The starting design is a 79-residue helical minibinder, set against a DUF3224 domain-containing protein from Gammaproteobacteria. All the structures and binding effects described here come from computation, and none has been measured.

The target sequence is: MKASGTFDINLDPQNDAFAPVGRIIIDKTYLGDLSGSGIGQMISKRTPDGHAAYAAIEEFNGELNGKSGGFTLLHQGLMSADSQQLHIQIIEGSGHGDLVGISGTLDIIQSEQSHSYQLHFELSED

The starting binder is: GELAVLNKFRYFQFLSASLGIDFDEKVVYEVISILEEEYDKLTEEERKKIIREVAKKHNINYSEEKIEKAARILEVIFQ

Backbone model:
Amino acid sequence: MKASGTFDINLDPQNDAFAPVGRIIIDKTYLGDLSGSGIGQMISKRTPDGHAAYAAIEEFNGELNGKSGGFTLLHQGLMSADSQQLHIQIIEGSGHGDLVGISGTLDIIQSEQSHSYQLHFELSED
Amino acid sequence: GELAVLNKFRYFQFLSASLGIDFDEKVVYEVISILEEEYDKLTEEERKKIIREVAKKHNINYSEEKIEKAARILEVIFQ
């Protein structure tokens, strides 16, 4: 099953003294087939030679196609000189409300005018 | 140096892509080049002014919200 839409995002960078990583508190507002909030934290690091990684945990609460509930997203990103890999997945067992049993992955689509997403998901009951 | 600027530029592009926020590559590279030696000498408002002016130089008129998002990412880049 597919769900699509846009989001707005607020970024709150943190200054963790002596921490070896960057950290950002993330606050998304989802619009479209997902409607609600995504609140999370992102940590990231770059190497001197231009590689990088990020990880994030994001909690969605709201509606998916009119079904009320939530779930947790795990983000994993890797950058090398010649490639970038981004994987965002629903943590199995994190679904609640009408979204119990949800699983899937999220794609983020970068655009100059909007921030778009596509969720590929399944509900185990159906 | 130039390598340090390039590494910060690539890191910015990676973070912005991961956050779903698109910025013009020429604007980002030039802003980072200016800030490489000046970042800690400037206020947040002075950094935003640089972003706005560089974008205008490239015929881009970013909203104040988009300028704010760029400034937030740069805070991580320059830690």
């Amino acid at each position: 099953m597919k769900a699509s839409g846009t989001f707005d995002i607020n970024l709150d960078p943190q200054n963790d003294a002596f921490a070896p990583v960057g950290r950002i508190i993330i606050d998304k507002t989802y619009l479209g087939d997902l409607s609600g909030s995504g609140i999370g934290q992102m940590i990231s690091k770059r190497t001197p030679d231009g590689h990088a990684a990020y990880a994030a945990i994001e909690e969605f609460n709201g509606e998916l196609n009119g079904k009320s509930g939530g779930f947790t997203l795990l983000h994993q990103g890797l950058m090398s000189a010649d490639s970038q890999q981004l994987h965002i997945q629903i943590i199995e067992g994190s679904g609640h409300g009408d979204l119990v049993g949800i699983s899937g992955t999220l794609d983020i689509i970068q655009s100059e005018q909007s921030h778009s997403y596509q969720l590929h998901f399944e509900l185990s009951e159906d | 140096g130039e390598l340090a600027v390039l590494n910060k530029f690539r890191y910015f592009q990676f973070l912005s892509a991961s956050l779903g926020i698109d910025f013009d590559e020429k604007v980002v590279y030039e802003v980072i080049s200016i800030l490489e030696e000046e970042y800690d000498k400037l206020t947040e408002e002075e950094r935003k002014k640089i972003i706005r002016e560089v974008a205008k130089k490239h015929n881009i008129n970013y909203s104040e919200e988009k300028i704010e998002k760029a400034a937030r990412i740069l805070e991580v880049i320059f830690q």

The binder lies across a surface made mostly of strands. Its first helix places Arg10, Tyr11, Phe14, Ser18 and Leu19 against the target, from the region around Arg46 and Met79 over to Ile9 and Leu11. The following loop, including Gly20, Ile21 and Asp22, meets the target between Gln110 and His115. The fourth helix reaches the target's Glu112 with Lys66, then runs along its strand from Asp8 to Pro13. Each round tests one swap against the reference, the best design so far, which at first is the starting binder.

Round 1 tries K66N, and the predicted effect is strongly unfavorable for binding. From helix 4, the binder's Lys66 donates a hydrogen bond to the backbone of the target's Glu112. Asparagine can donate hydrogen bonds too, but it is much shorter and finds no stable partner here. Contacts that appear elsewhere do not compensate, suggesting that this position needs the reach of lysine, and perhaps its positive charge beside an acidic residue.

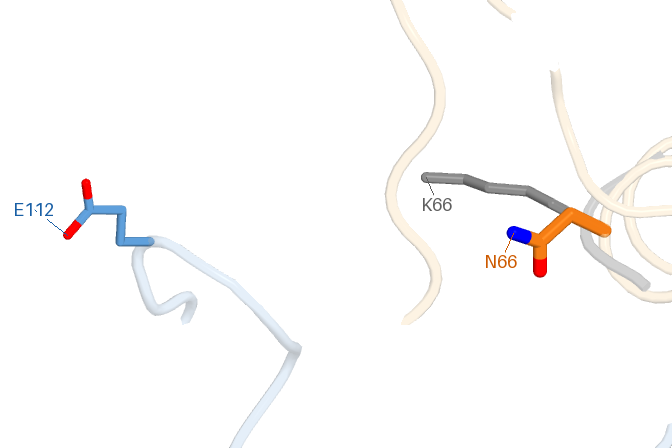
The K66N swap near the target's Glu112, with the old side chain in gray, the new one in orange and the target in blue. Dashes in these pictures mark polar contacts in a single prediction; the text counts only contacts that most of the models share.

In round 2, D22K probably leaves the binder holding the target more tightly. Asp22, in the binder's loop, forms a hydrogen bond with the target's Gln110 but puts a negative charge close to its Glu112. Lysine gives up the hydrogen bond while still resting against Gln110, Ser111 and Glu112. No salt bridge appears, so relief of repulsion is the likeliest source of the gain. The design with D22K becomes the reference.

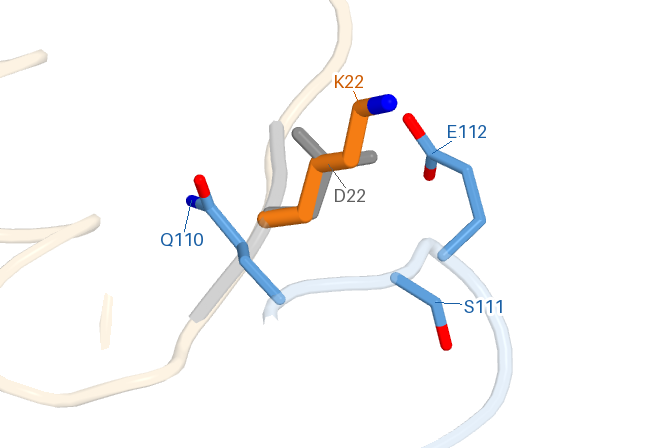
The D22K swap beside the target's Gln110, Ser111 and Glu112.

If L15N goes ahead in round 3, the reference is expected to remain by far the better binder. Leu15, in helix 1, only grazes the target's Met42 and Ser44, and asparagine does the same. The neighbors do shift: the binder's Leu19 loses touch with the target's Ile26, while its Ser16 gains a backbone hydrogen bond to Gln110. Leucine may support the helix and its hydrophobic face in a way that a polar side chain with lower helix propensity cannot.

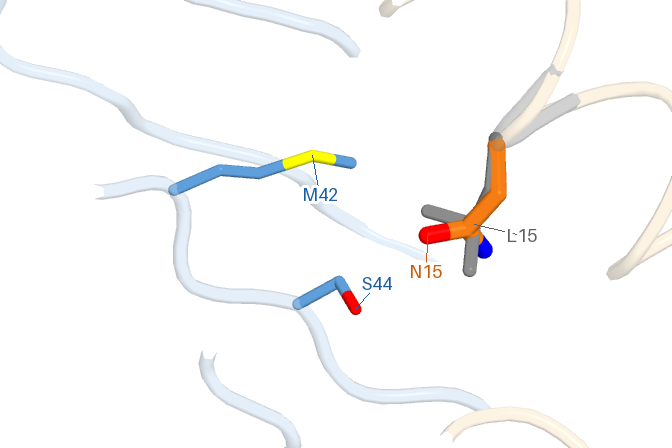
The L15N swap near the target's Met42 and Ser44.

The predicted effect of Y11E on binding, in round 4, is negative. Tyr11 of helix 1 lies along the target's Ser44, Lys45, Arg46 and Ala52, with hydrogen bonds to Ser44 and the Lys45 backbone. Glutamate trades these for a salt bridge with Arg46, a hydrogen bond to Tyr54 and contact with Met79. The binder's Asn7 and Arg10 also lose hydrogen bonds to the target's backbone. Even a complementary charge seems a poor exchange for a broad ring with a well-placed hydroxyl.

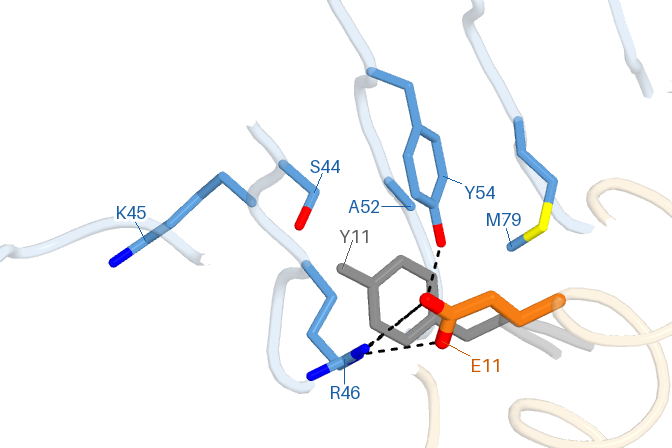
The Y11E swap among the target's Ser44, Lys45, Arg46, Ala52, Tyr54 and Met79.

For I77R in round 5, the computed binding verdict is unfavorable. Ile77, near the end of helix 4, has only a glancing contact with the target's Arg46, as does the arginine that replaces it. The contacts do not explain the decline. One possibility is that isoleucine helps hold the binder's own helices together.

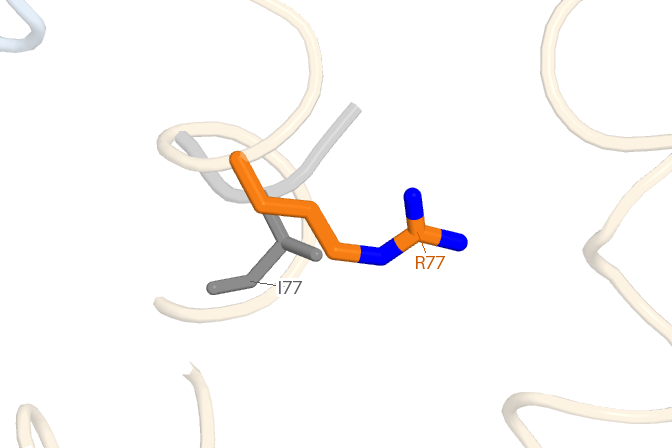
The I77R swap, with no target residue close enough to be drawn.

Round 6 brings R10V, which is predicted to weaken binding greatly. Arg10 of helix 1 leans on the target's Met79 and, in the reference, donates hydrogen bonds to the backbone of Ser80 and Ala81. Valine keeps the contact with Met79 but has no polar group to offer. The loss suggests that arginine is valuable for both its length and its guanidinium tip, which can engage exposed backbone carbonyls.

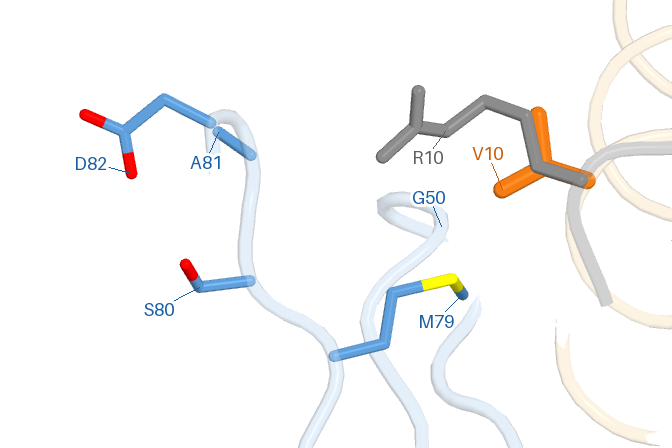
The R10V swap near the target's Met79, Ser80 and Ala81.

Round 7 tries V76N, and the modelled effect is about neutral for binding. Val76 in helix 4 rests on the target's Ile24, and asparagine keeps that contact, while the binder's Asn7 picks up a hydrogen bond to Arg46. Since a polar residue of similar size serves about as well, this spot does not appear to demand a hydrophobic one. With no clear gain, the reference keeps valine.

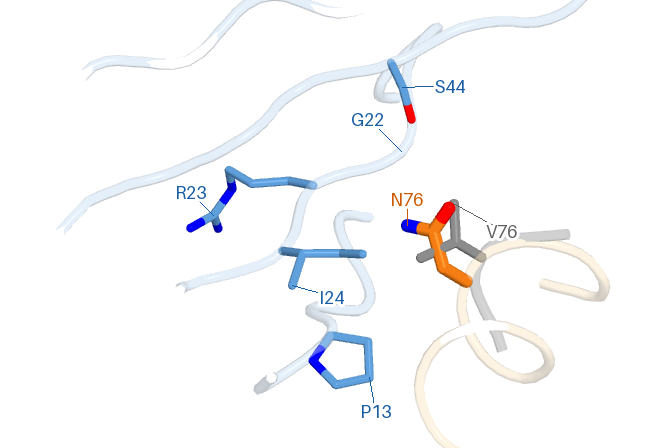
The V76N swap with the target's Pro13, Gly22, Arg23, Ile24 and Ser44.

In round 8, Y11L probably leaves the binder attached far less tightly. Leucine at this helix 1 position touches the target's Arg46 and Met79, but abandons tyrosine's contacts with Ser44, Lys45 and Ala52, hydrogen bonds included. Further along the helix, Phe14 slips from the target's Ala53 and Leu19 from its Ile26. With glutamate and leucine both falling short, the site seems to favor tyrosine's combination of flat surface, length and polar tip.

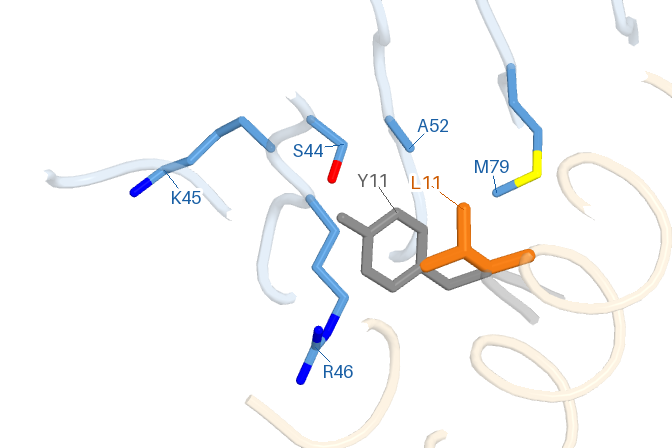
The Y11L swap among the target's Ser44, Lys45, Arg46, Ala52 and Met79.

Should F14V go ahead in round 9, the reference is predicted to be much the stronger binder. Phe14 projects from helix 1 into a pocket lined by the target's Ala52, Ala53, Tyr54, Gly77, Leu78, Met79 and Gln84. Valine reaches only Ala52 and Met79, and the binder's Arg10 and Tyr11 each lose some of their hold. The small alanine and glycine residues leave room for a ring, and valine presumably leaves much of that space empty.

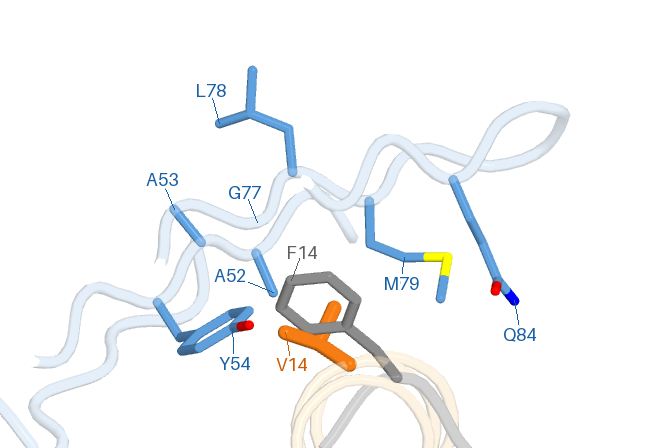
The F14V swap among the target's Ala52, Ala53, Tyr54, Gly77, Leu78, Met79 and Gln84.

The computed effect of F23N on binding, in round 10, is sharply negative. Phe23, in the binder's loop, merely brushes the target's Glu112, and asparagine makes no lasting contact. However, the binder's Lys22 comes away from Gln110 and Ser111, and its Lys66 loses the hydrogen bond to the Glu112 backbone. The phenyl ring probably braces the loop from within, positioning the residues that do meet the target.

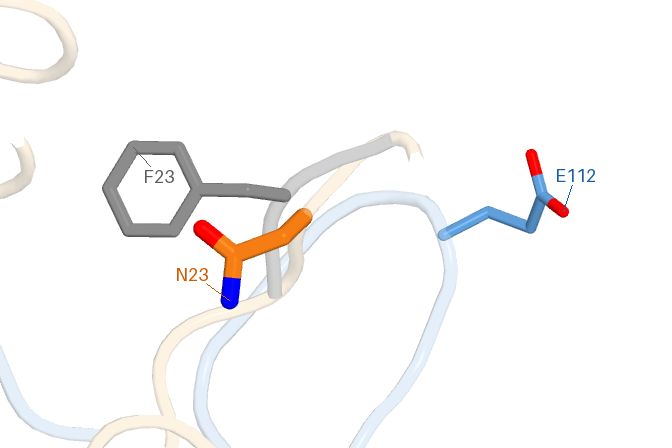
The F23N swap near the target's Glu112.

For K22N in round 11, the predicted binding verdict is roughly neutral. Lysine at this loop position lies against the target's Gln110, Ser111 and Glu112, whereas asparagine hardly reaches them. That an uncharged residue does about as well supports the reading of round 2: the benefit seems to come from removing aspartate's negative charge, with little owed to lysine itself. Lys22 stays in the reference.

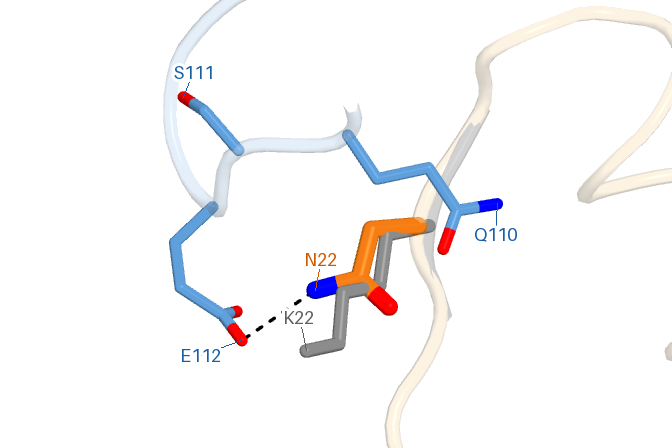
The K22N swap beside the target's Gln110, Ser111 and Glu112.

Round 12 brings K69H, which is expected to strengthen binding. Lys69 in helix 4 forms a salt bridge with the target's Asp8 and touches Ile9. Histidine gives up the salt bridge, makes a hydrogen bond to the Ile9 backbone and settles against Leu11. A compact ring that pairs with the strand backbone while covering a hydrophobic side chain may be worth more than a flexible ion pair competing with water. K69H joins D22K in the new reference.

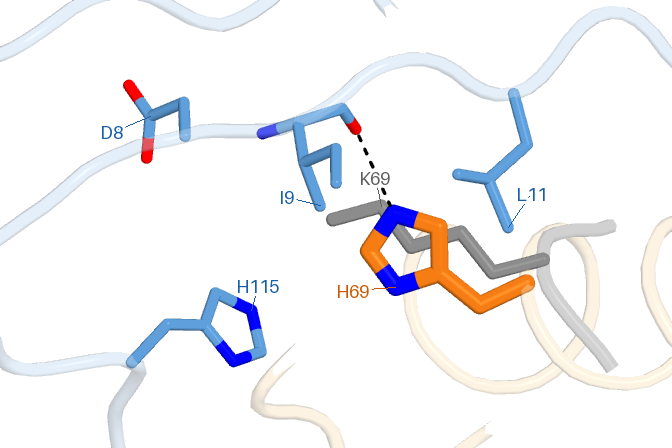
The K69H swap with the target's Asp8, Ile9, Leu11 and His115.

Round 13 tries F14Y, and the predicted effect is strongly unfavorable for binding. Tyrosine adds only a hydroxyl to the ring on helix 1, and it makes new hydrogen bonds to the backbone of the target's Leu78 and Gln85. Yet it loses phenylalanine's contacts with Ala52 and Ala53. Accommodating the hydroxyl probably shifts the ring from its best seat. Together with F14V, this points to a pocket closely matched to phenylalanine.

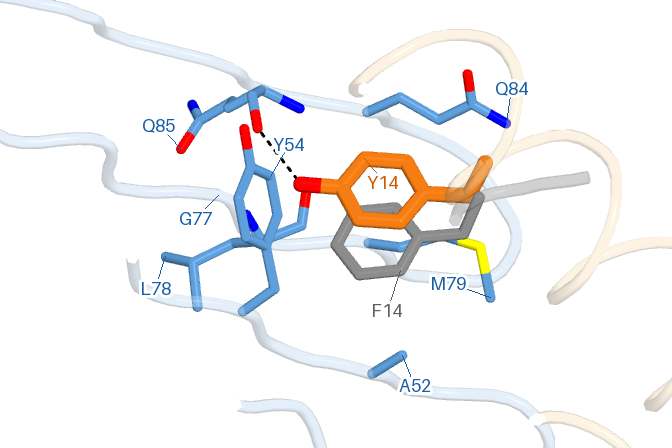
The F14Y swap among the target's Ala52, Tyr54, Gly77, Leu78, Met79, Gln84 and Gln85.

In round 14, D24K probably leaves the binder holding the target about as tightly as before. Asp24, in the binder's loop, makes only marginal contact with the target's Glu112, while lysine lies against it and forms a salt bridge. The pair may be too exposed to pay off, since both charges are already well accommodated by water. The reference keeps Asp24.

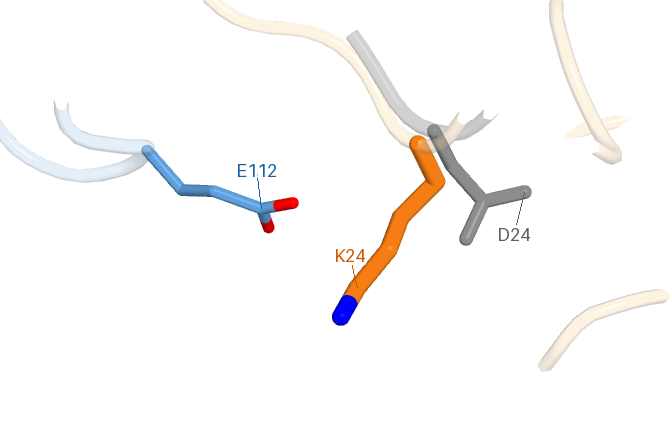
The D24K swap near the target's Glu112.

If L19I goes ahead in round 15, the reference is expected to be the better binder. Leu19, at the end of helix 1, nestles into a hydrophobic patch formed by the target's Ile9, Leu11, Ile26 and Met42. Isoleucine keeps Ile9 and Leu11 but misses Ile26 and Met42, and the binder's Ile73 loses contact with Leu11. The two side chains are isomers, so shape is the likely cause: leucine branches farther from the backbone and can spread across the patch.

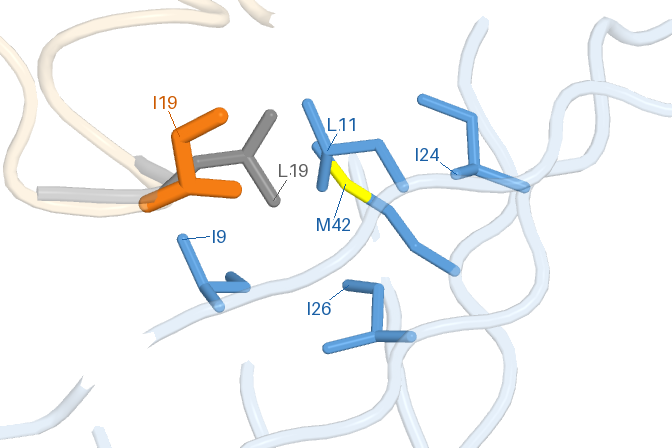
The L19I swap among the target's Ile9, Leu11, Ile24, Ile26 and Met42.

The modelled effect of S18G on binding, in round 16, is positive. Ser18 of helix 1 sits against the target's Tyr54 without forming a hydrogen bond to it. Glycine only skims Tyr54, Leu86 and Ile108, but the binder's Leu15 now meets Tyr54. Although glycine usually destabilizes a helix, removing a polar side chain here may let the helix settle more snugly on a largely hydrophobic surface. The gain comes despite the binder's Asp24 now lying close to the like-charged Glu112 of the target. S18G is carried into the reference.

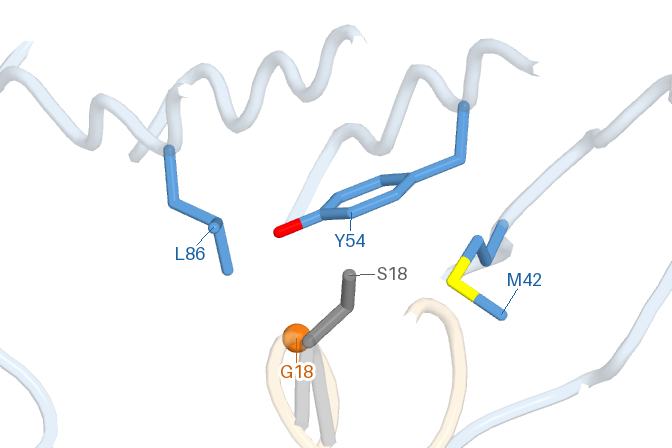
The S18G swap near the target's Met42, Tyr54 and Leu86.

For E25K in round 17, the computed binding verdict is about neutral. The position lies in helix 2, where neither glutamate nor lysine makes a persistent contact with the target. The binder's Arg10 loses some contact with the target's Ala81, at no evident cost. This charge reversal is probably too far from the interface to matter, and the reference keeps Glu25.

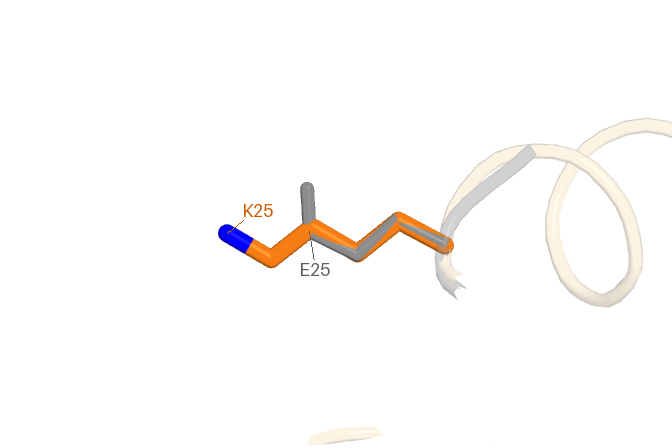
The E25K swap, with no target residue close enough to be drawn.

The best design overall carries S18G, D22K and K69H. It is predicted to bind far better than the starting design, and its interface is modelled with confidence.

Its sequence is: GELAVLNKFRYFQFLSAGLGIKFDEKVVYEVISILEEEYDKLTEEERKKIIREVAKKHNINYSEEKIEHAARILEVIFQ

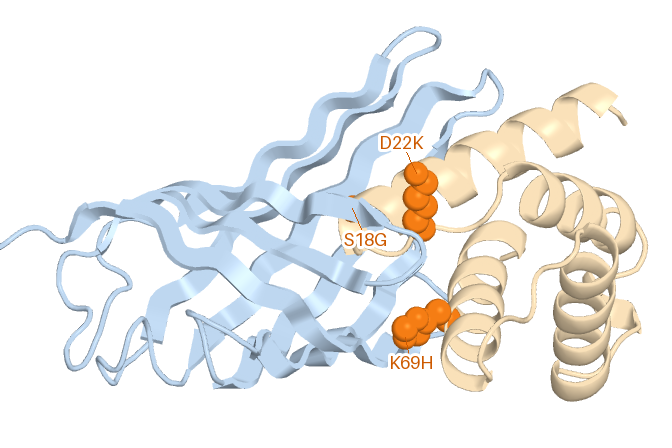
The whole final complex, with the target in pale blue, the binder in pale orange and the side chains that differ from the start as orange spheres.

The predictions favor a binder whose first helix fits the target's strands closely. They call for phenylalanine at position 14 in the pocket between the target's Ala52 and Met79, tyrosine at 11 along Ser44 to Arg46, and arginine at 10 to reach the backbone of Ser80 and Ala81. Leucine at 19 suits the patch around the target's Ile26 and Met42, and glycine is preferred to serine at 18, opposite Tyr54. On helix 4, they favor the long Lys66 for the target's Glu112 backbone and His69 for its Ile9 backbone and Leu11. The binder's position 22 does better with lysine or asparagine than with aspartate, while positions 24, 25 and 76 tolerate the swaps tried.

The same predictions argue against a negative charge at position 22, against shrinking the side chains at 10, 11, 14 or 66, and against polar replacements for Leu15, Phe23 and Ile77, which seem to give structural support despite making little contact with the target. Even near matches, such as tyrosine at 14 or isoleucine at 19, are disfavored. On this target, the computed gains appear to come from close fit and relief of repulsion, and a new salt bridge or hydrogen bond is no guarantee of one.